# A nanobody against the ribosomal processing protease Prp

The target is the ribosomal processing cysteine protease Prp from Oscillospiraceae.

Target sequence: MICADFFRNEHDRLVGFRITGHAGYADYGEDVCCASVSSAVMLTANTVTEAFKIKADVAVEENEIILRLENDSSEEGDKLILGLLTHLYFLAEEFSGRIKVTVRDN

Starting nanobody, numbered sequentially along its chain: QVQLQESGGGLVQAGGSLRLSCAASGNLRSLGIVGWYRQAPGKEREFVAAIFYRGVTKYADSVKGRFTISRDNAKNTVYLQMNSLKPEDTAVYYCASTVNGYWGQGTQVTVSS

A model of the two together, with the target as the first chain:
């Protein structure tokens, strides 16, 4: 099961995410659910850091992808992460029981 | 842990309206995303509508324009206003939050033709 945790600050801005059970590396390809999540997460991370040049701490491991915005007041960063949150929320309905989306205060 | 309780179901004629309530035991802001889902006999549970903690709403195509999701932070309650009801809307309706993934017992909605 993929666990997608999204972090919001006290002002309801999204400031990061942690995706576990899918690392975007070795297990890619055989599972459409894992492929769909990994693709969306990497697109989001690359758009944040490379297209928008938003400073963020990004860690990619075999079963874990973490992104944390350095500036928790970034409006563009917030909207980009919201796009991923929304996308994964609906993917969880398509892949019932395969994805869990949680919003956490941080 | 926040708990959710559905109410407001009942029997209604086609074309009628009902308002469902999802009452939270805690601060509504802490719920993250609150979604409404439904399950008809012999069918899989399906998404109906969701309200995000910043007020953004999303709807299934089958209910767009007929259903409205809203929240009242003072009452710690999320509402689903269902208008122009059709027999195919007959189901048990559940609410759930992304914070705890908890599902209530549901509330029955029956739409007679």
């Amino acid at each position: 099961m993929i666990c997608a945790d999204f972090f919001r600050n006290e002002h309801d801005r999204l400031v990061g995410f942690r995706i576990t059970g899918h690392a975007g590396y070795a297990d890619y390809g055989e599972d459409v659910c894992c492929a769909s999540v990994s693709s969306a997460v990497m697109l989001t991370a690359n758009t944040v850091t490379e297209a928008f040049k938003i400073k963020a701490d990004v860690a990619v491991e075999e079963n874990e992808i973490i992104l944390r915005l350095e500036n928790d007041s970034s409006e563009e960063g917030d909207k980009l992460i919201l796009g991923l949150l929304t996308h994964l929320y609906f993917l969880a309905e398509e892949f019932s029981g395969r994805i869990k989306v949680t919003v956490r205060d941080n | 842990q926040v708990q959710l309780q559905e109410s407001g179901g009942g029997l209604v004629q086609a074309g009628g309206s009902l308002r469902l309530s999802c009452a939270a035991s805690g601060n509504l802001r802490s719920l993250g995303i609150v979604g409404w889902y439904r399950q008809a006999p012999g069918k899989e549970r399906e998404f109906v509508a969701a309200i995000f903690y910043r007020g953004v709403t999303k709807y299934a195509d089958s209910v767009k324009g007929r259903f409205t999701i809203s929240r009242d932070n003072a009452k710690n309650t999320v509402y689903l206003q269902m208008n122009s009801l059709k027999p195919e809307d007959t189901a048990v309706y559940y609410c759930a939050s992304t914070v705890n993934g908890y599902w209530g017992q549901g509330t029955q909605v029956t739409v007679s033709s």

All structures and effects described here are model predictions, and none has been tested by experiment.

## CDR2 against the target helix

The first mutant carries F52N in CDR2, where the binder's phenylalanine rests on the target's helical residues L82 and T86. The predicted change in binding is an increase. Asparagine still touches L82 and adds a hydrogen bond to T86. The pose shifts: binder R29 trades its salt bridge with target D12 for one with D78, and binder Y53 also hydrogen-bonds to D78. A smaller, polar side chain seems to suit the threonine and allow this rearrangement. The mutant becomes the reference, the design on which further swaps are made.

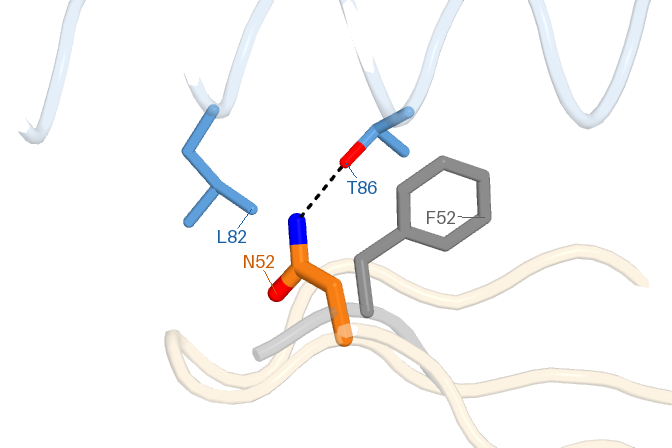
F52N beside target L82 and T86, with the old binder laid onto the new pose, the old side chain gray, the new one orange and target residues blue. These views use one predicted model apiece and draw its polar contacts as dashes; the discussion ignores those that don't recur across predictions.

## CDR3, CDR1 and the surface around Y89

N100L replaces a CDR3 asparagine that hydrogen-bonds to target R8. The swap is predicted to leave the binder holding the target far less tightly, and no reliable pose emerges. Leucine is bulkier and cannot accept a bond from arginine, and either difference may matter.

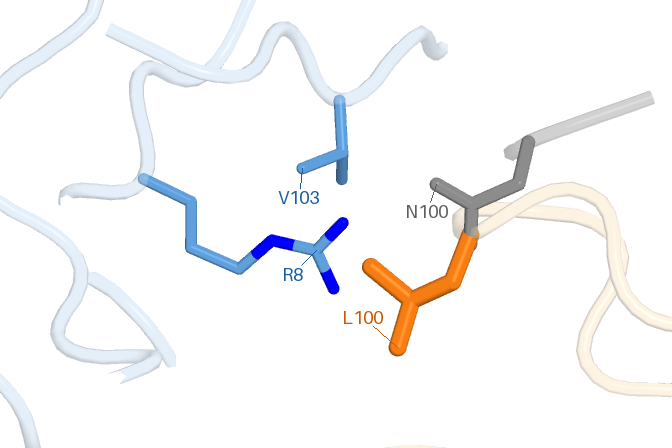
N100L with target R8 and V103.

T98V alters a CDR3 threonine that only grazes target Y89 and V101. Under this swap, predicted affinity drops sharply, and the model cannot place the binder with confidence. Valine has nearly the same shape, so the missing hydroxyl is the likely cause, perhaps through an effect on the loop's conformation.

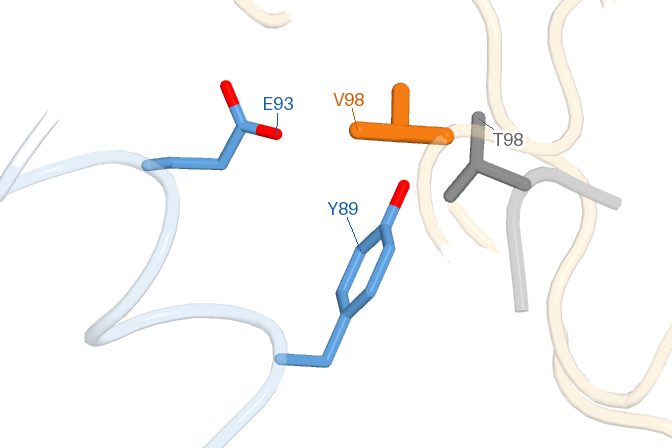
T98V with target Y89 and E93.

I33L changes a CDR1 isoleucine lying against target L85, T86 and Y89. Carrying it, the binder is expected to be much weaker than the reference, with no dependable pose. The two residues are isomers, which suggests that the position of the branch matters as well as hydrophobicity.

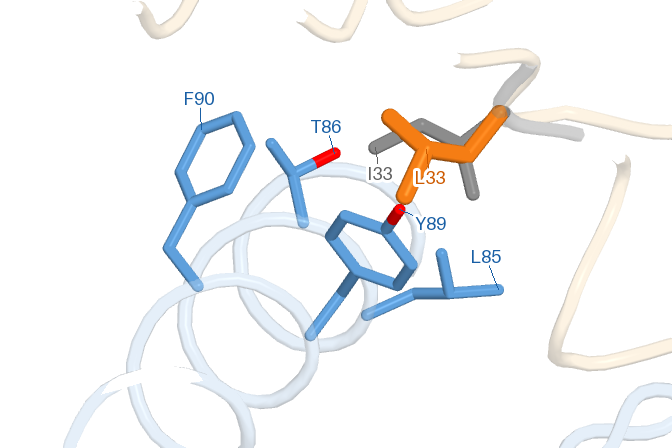
I33L laid onto the earlier pose, with target L85, T86, Y89 and F90.

V99F falls in CDR3, where valine nestles against target Y89, V101 and V103 and forms a backbone hydrogen bond with V103. The computed result is a large decrease in binding, and the pose becomes uncertain. A phenyl ring is probably too big for the space between helix and strand, and could push the paired backbones apart.

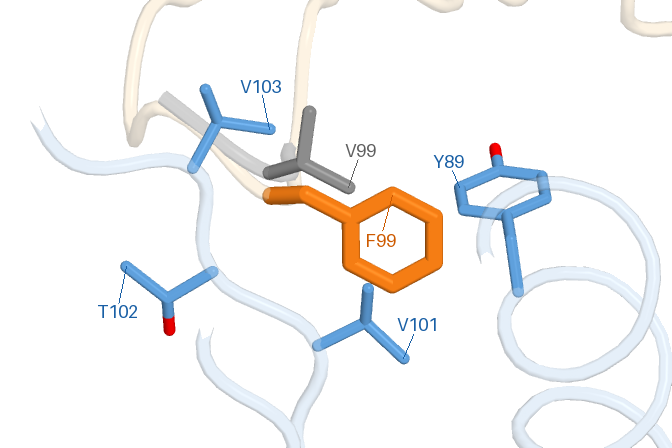
V99F laid onto the earlier pose, with target Y89, V101, T102 and V103.

N27D swaps a CDR1 asparagine that hydrogen-bonds to D12 in a target loop. The model has this mutant binding far less tightly and finds no convincing placement for it. Aspartate lacks the amide donor and would set one negative charge against another, a plausible source of the loss.

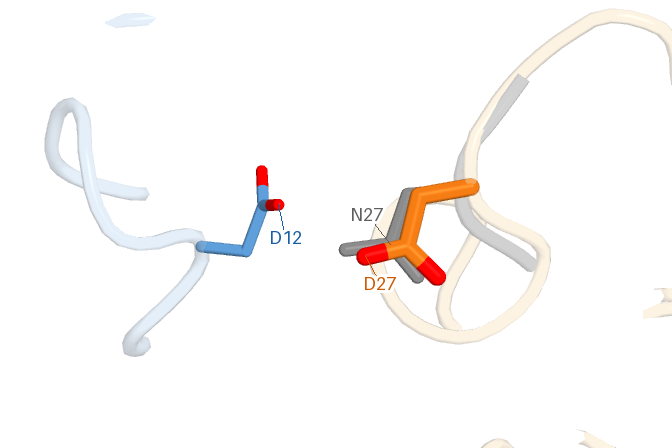
N27D laid onto the earlier pose, with target D12.

A50S adds a hydroxyl to a CDR2 alanine that sits against target Y89. Predicted affinity falls steeply, again without a trustworthy pose. Burying a polar group beside the aromatic ring may cost it its water without supplying a new partner.

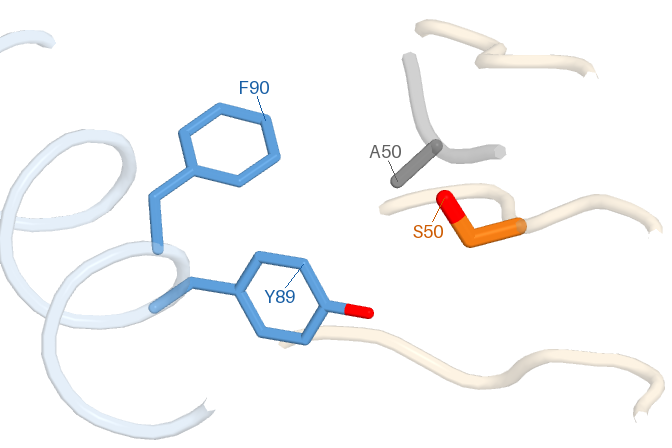
A50S with target Y89 and F90.

L31I changes a CDR1 leucine that just brushes target R8. This mutant is predicted to be a weaker binder than the reference. Isoleucine makes the same faint contact, but binder N100 loses its hydrogen bond to R8. The effect therefore looks indirect, with position 31 perhaps helping to align CDR3.

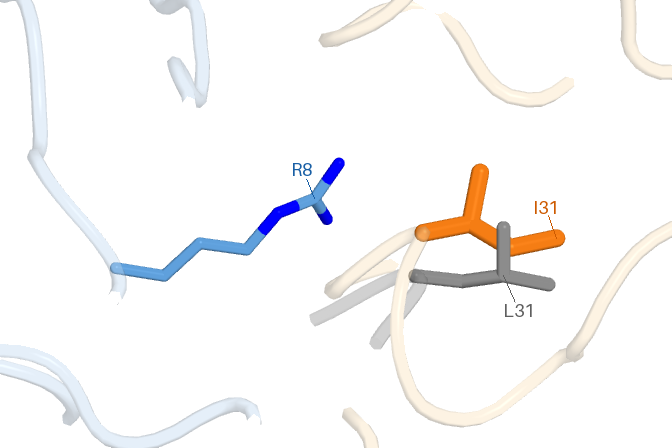
L31I with target R8.

## CDR2 and the charged flanks of the helix

N52T returns to the CDR2 asparagine that touches target L82 and hydrogen-bonds to T86. The modelled effect on binding is a decrease. Threonine gives up both contacts and leans on target F90 instead, while binder R29 and Y53 lose their links to D78. Being small and polar is apparently not enough, and the reach of the amide may be what counts.

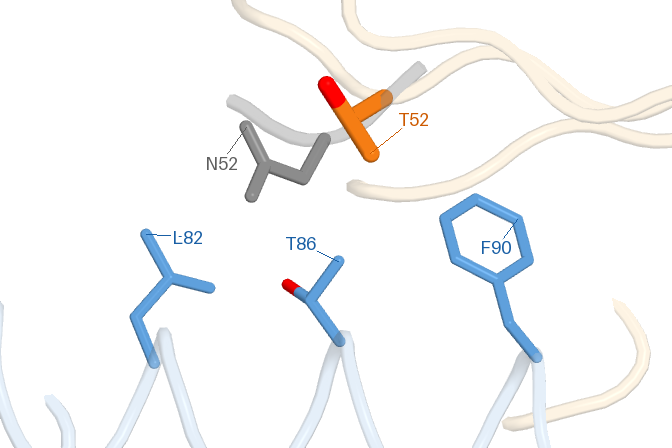
N52T with target L82, T86 and F90.

R54E reverses a charge in CDR2. The arginine forms a salt bridge with target D78 and lies against L82 and the similarly charged K79. The swap is predicted to leave the binder holding the target more tightly. Glutamate keeps the L82 contact, although it now sits near the negative D78. Relief from repulsion by K79 may outweigh the lost salt bridge, but the contacts alone do not settle this. R54E is carried forward in the new reference.

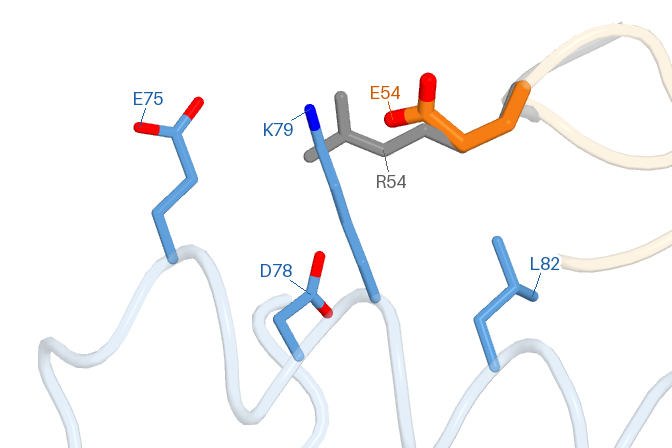
R54E with target E75, D78, K79 and L82.

K58W replaces a CDR2 lysine that rests on target F90 and forms a salt bridge with E94. Under this swap, computed affinity goes down a long way. Tryptophan still meets F90, but the salt bridge disappears and the pose shifts, separating binder I33 from target T86 and binder V99 from target V101. The large ring probably levers the binder away from these central contacts.

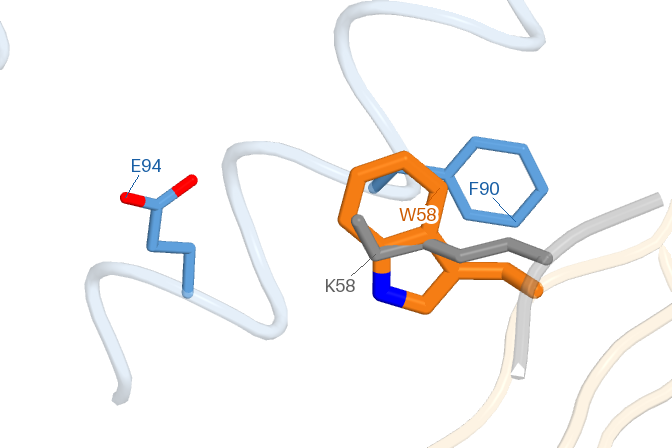
K58W with target F90 and E94.

## CDR3 beside the target strands

T98S removes a methyl group from the CDR3 threonine that lightly touches target Y89 and V101. Carrying it, the binder is predicted to be about as strong as the reference. Serine settles against Y89 and makes a backbone hydrogen bond with target V103, while binder R29 leaves D78 for target N9 and E10. Set beside T98V, this suggests that the hydroxyl matters more than the methyl. The swap is not retained.

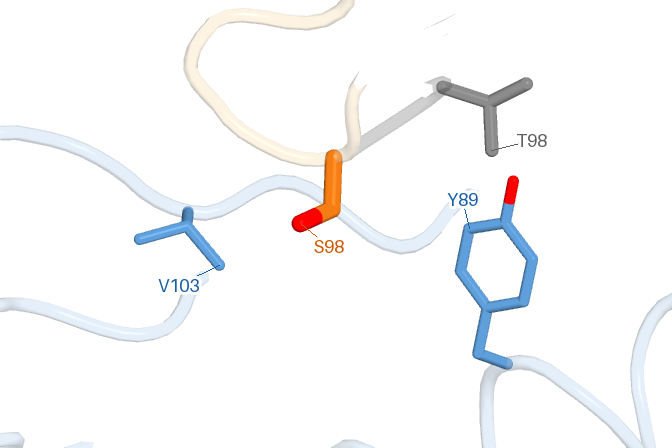
T98S with target Y89 and V103.

N100Y puts an aromatic ring in place of the CDR3 asparagine that hydrogen-bonds to target R8. The prediction is a large decrease in binding. Yet tyrosine also bonds to R8, and adds packing against R8 and target V103, so the contacts do not explain the loss. Taken with N100L, the result hints that this position needs a compact side chain.

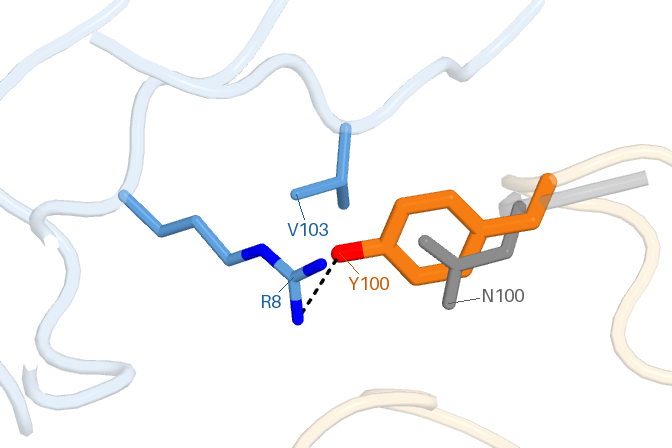
N100Y with target R8 and V103.

## Along the helix from K79 to E94

E54S shortens the CDR2 glutamate that touches target L82 and lies near D78. The mutant is expected to bind less tightly. Serine hydrogen-bonds to target K79 but no longer reaches L82. Since arginine reaches L82 and glutamate still outperforms it, both length and negative charge may contribute here.

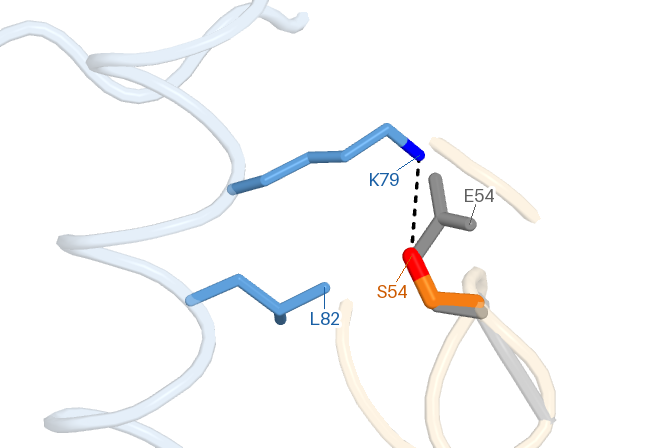
E54S with target K79 and L82.

I33E introduces a charge where the CDR1 isoleucine meets target L85, T86 and Y89. Modelled affinity goes down sharply, and no pose can be assigned with confidence. A carboxylate is probably costly to bury on this largely nonpolar patch, which does not accommodate even leucine.

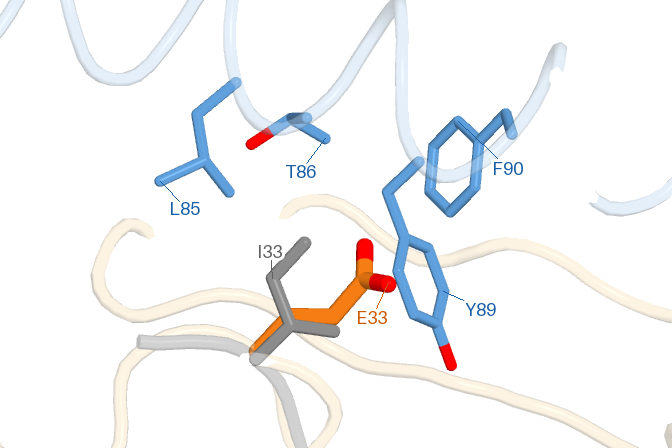
I33E laid onto the earlier pose, with target L85, T86, Y89 and F90.

K58G removes the CDR2 lysine side chain that lies on target F90 and pairs with E94. Carrying this swap, the binder is predicted to be stronger than the reference. Glycine hardly touches F90 and forms no salt bridge, and binder I33 loses contact with target L85. However, binder F47 and A50 now close onto F90. Clearing space seems to let these neighbours approach, which also fits the result with bulky tryptophan. K58G is kept.

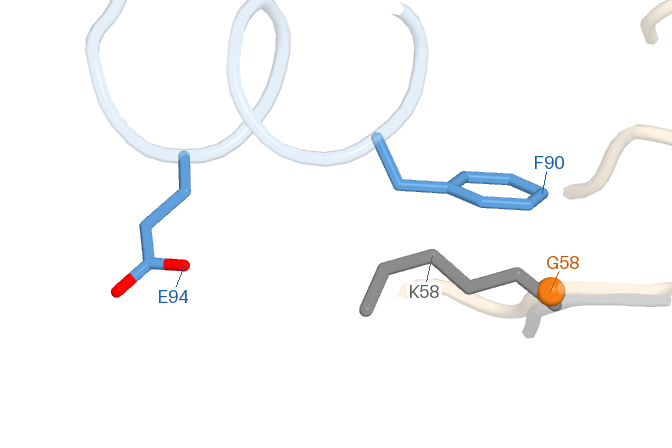
K58G with target F90 and E94.

## The whole interface

The best design combines F52N, R54E and K58G, all in CDR2. It is predicted to bind far better than the starting nanobody, and its interface is modelled with confidence.

Final sequence: QVQLQESGGGLVQAGGSLRLSCAASGNLRSLGIVGWYRQAPGKEREFVAAINYEGVTGYADSVKGRFTISRDNAKNTVYLQMNSLKPEDTAVYYCASTVNGYWGQGTQVTVSS

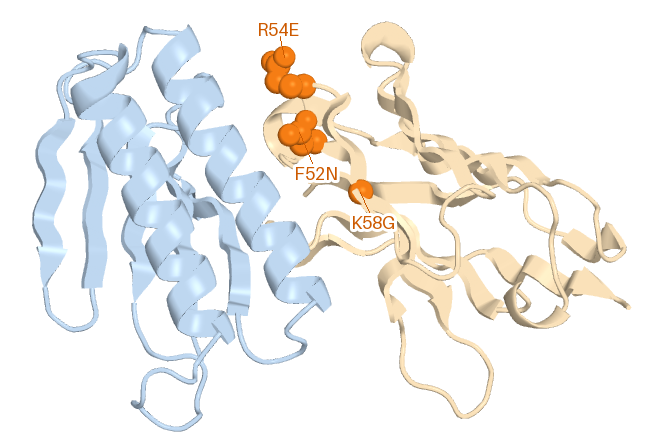
The final complex, with the target pale blue, the binder pale orange and the side chains that differ from the start as orange spheres.

The predictions favor a close, mostly nonpolar fit around target Y89 and F90. On the binder, this means isoleucine at 33, alanine at 50 and valine at 99, whose backbone pairs with target V103. Framework residues Y37 and F47 complete the patch and reach target E93, although neither is varied here. Glycine is preferred at binder position 58, apparently because it makes room around F90.

Around this core, the models favor specific polar side chains on the binder: asparagine at 52 for target T86, at 100 for R8 and at 27 for D12. Position 98 does best with a small hydroxyl-bearing residue, and position 31 with leucine. Glutamate is preferred at 54, against target L82, while binder R29 and Y53 engage the nearby D78.

The predictions argue against added bulk at binder positions 58, 99 and 100, negative charge at 27 and 33, and a hydroxyl at 50. Even a swap between isomers can upset this interface, and neither a salt bridge nor extra packing guarantees tighter predicted binding.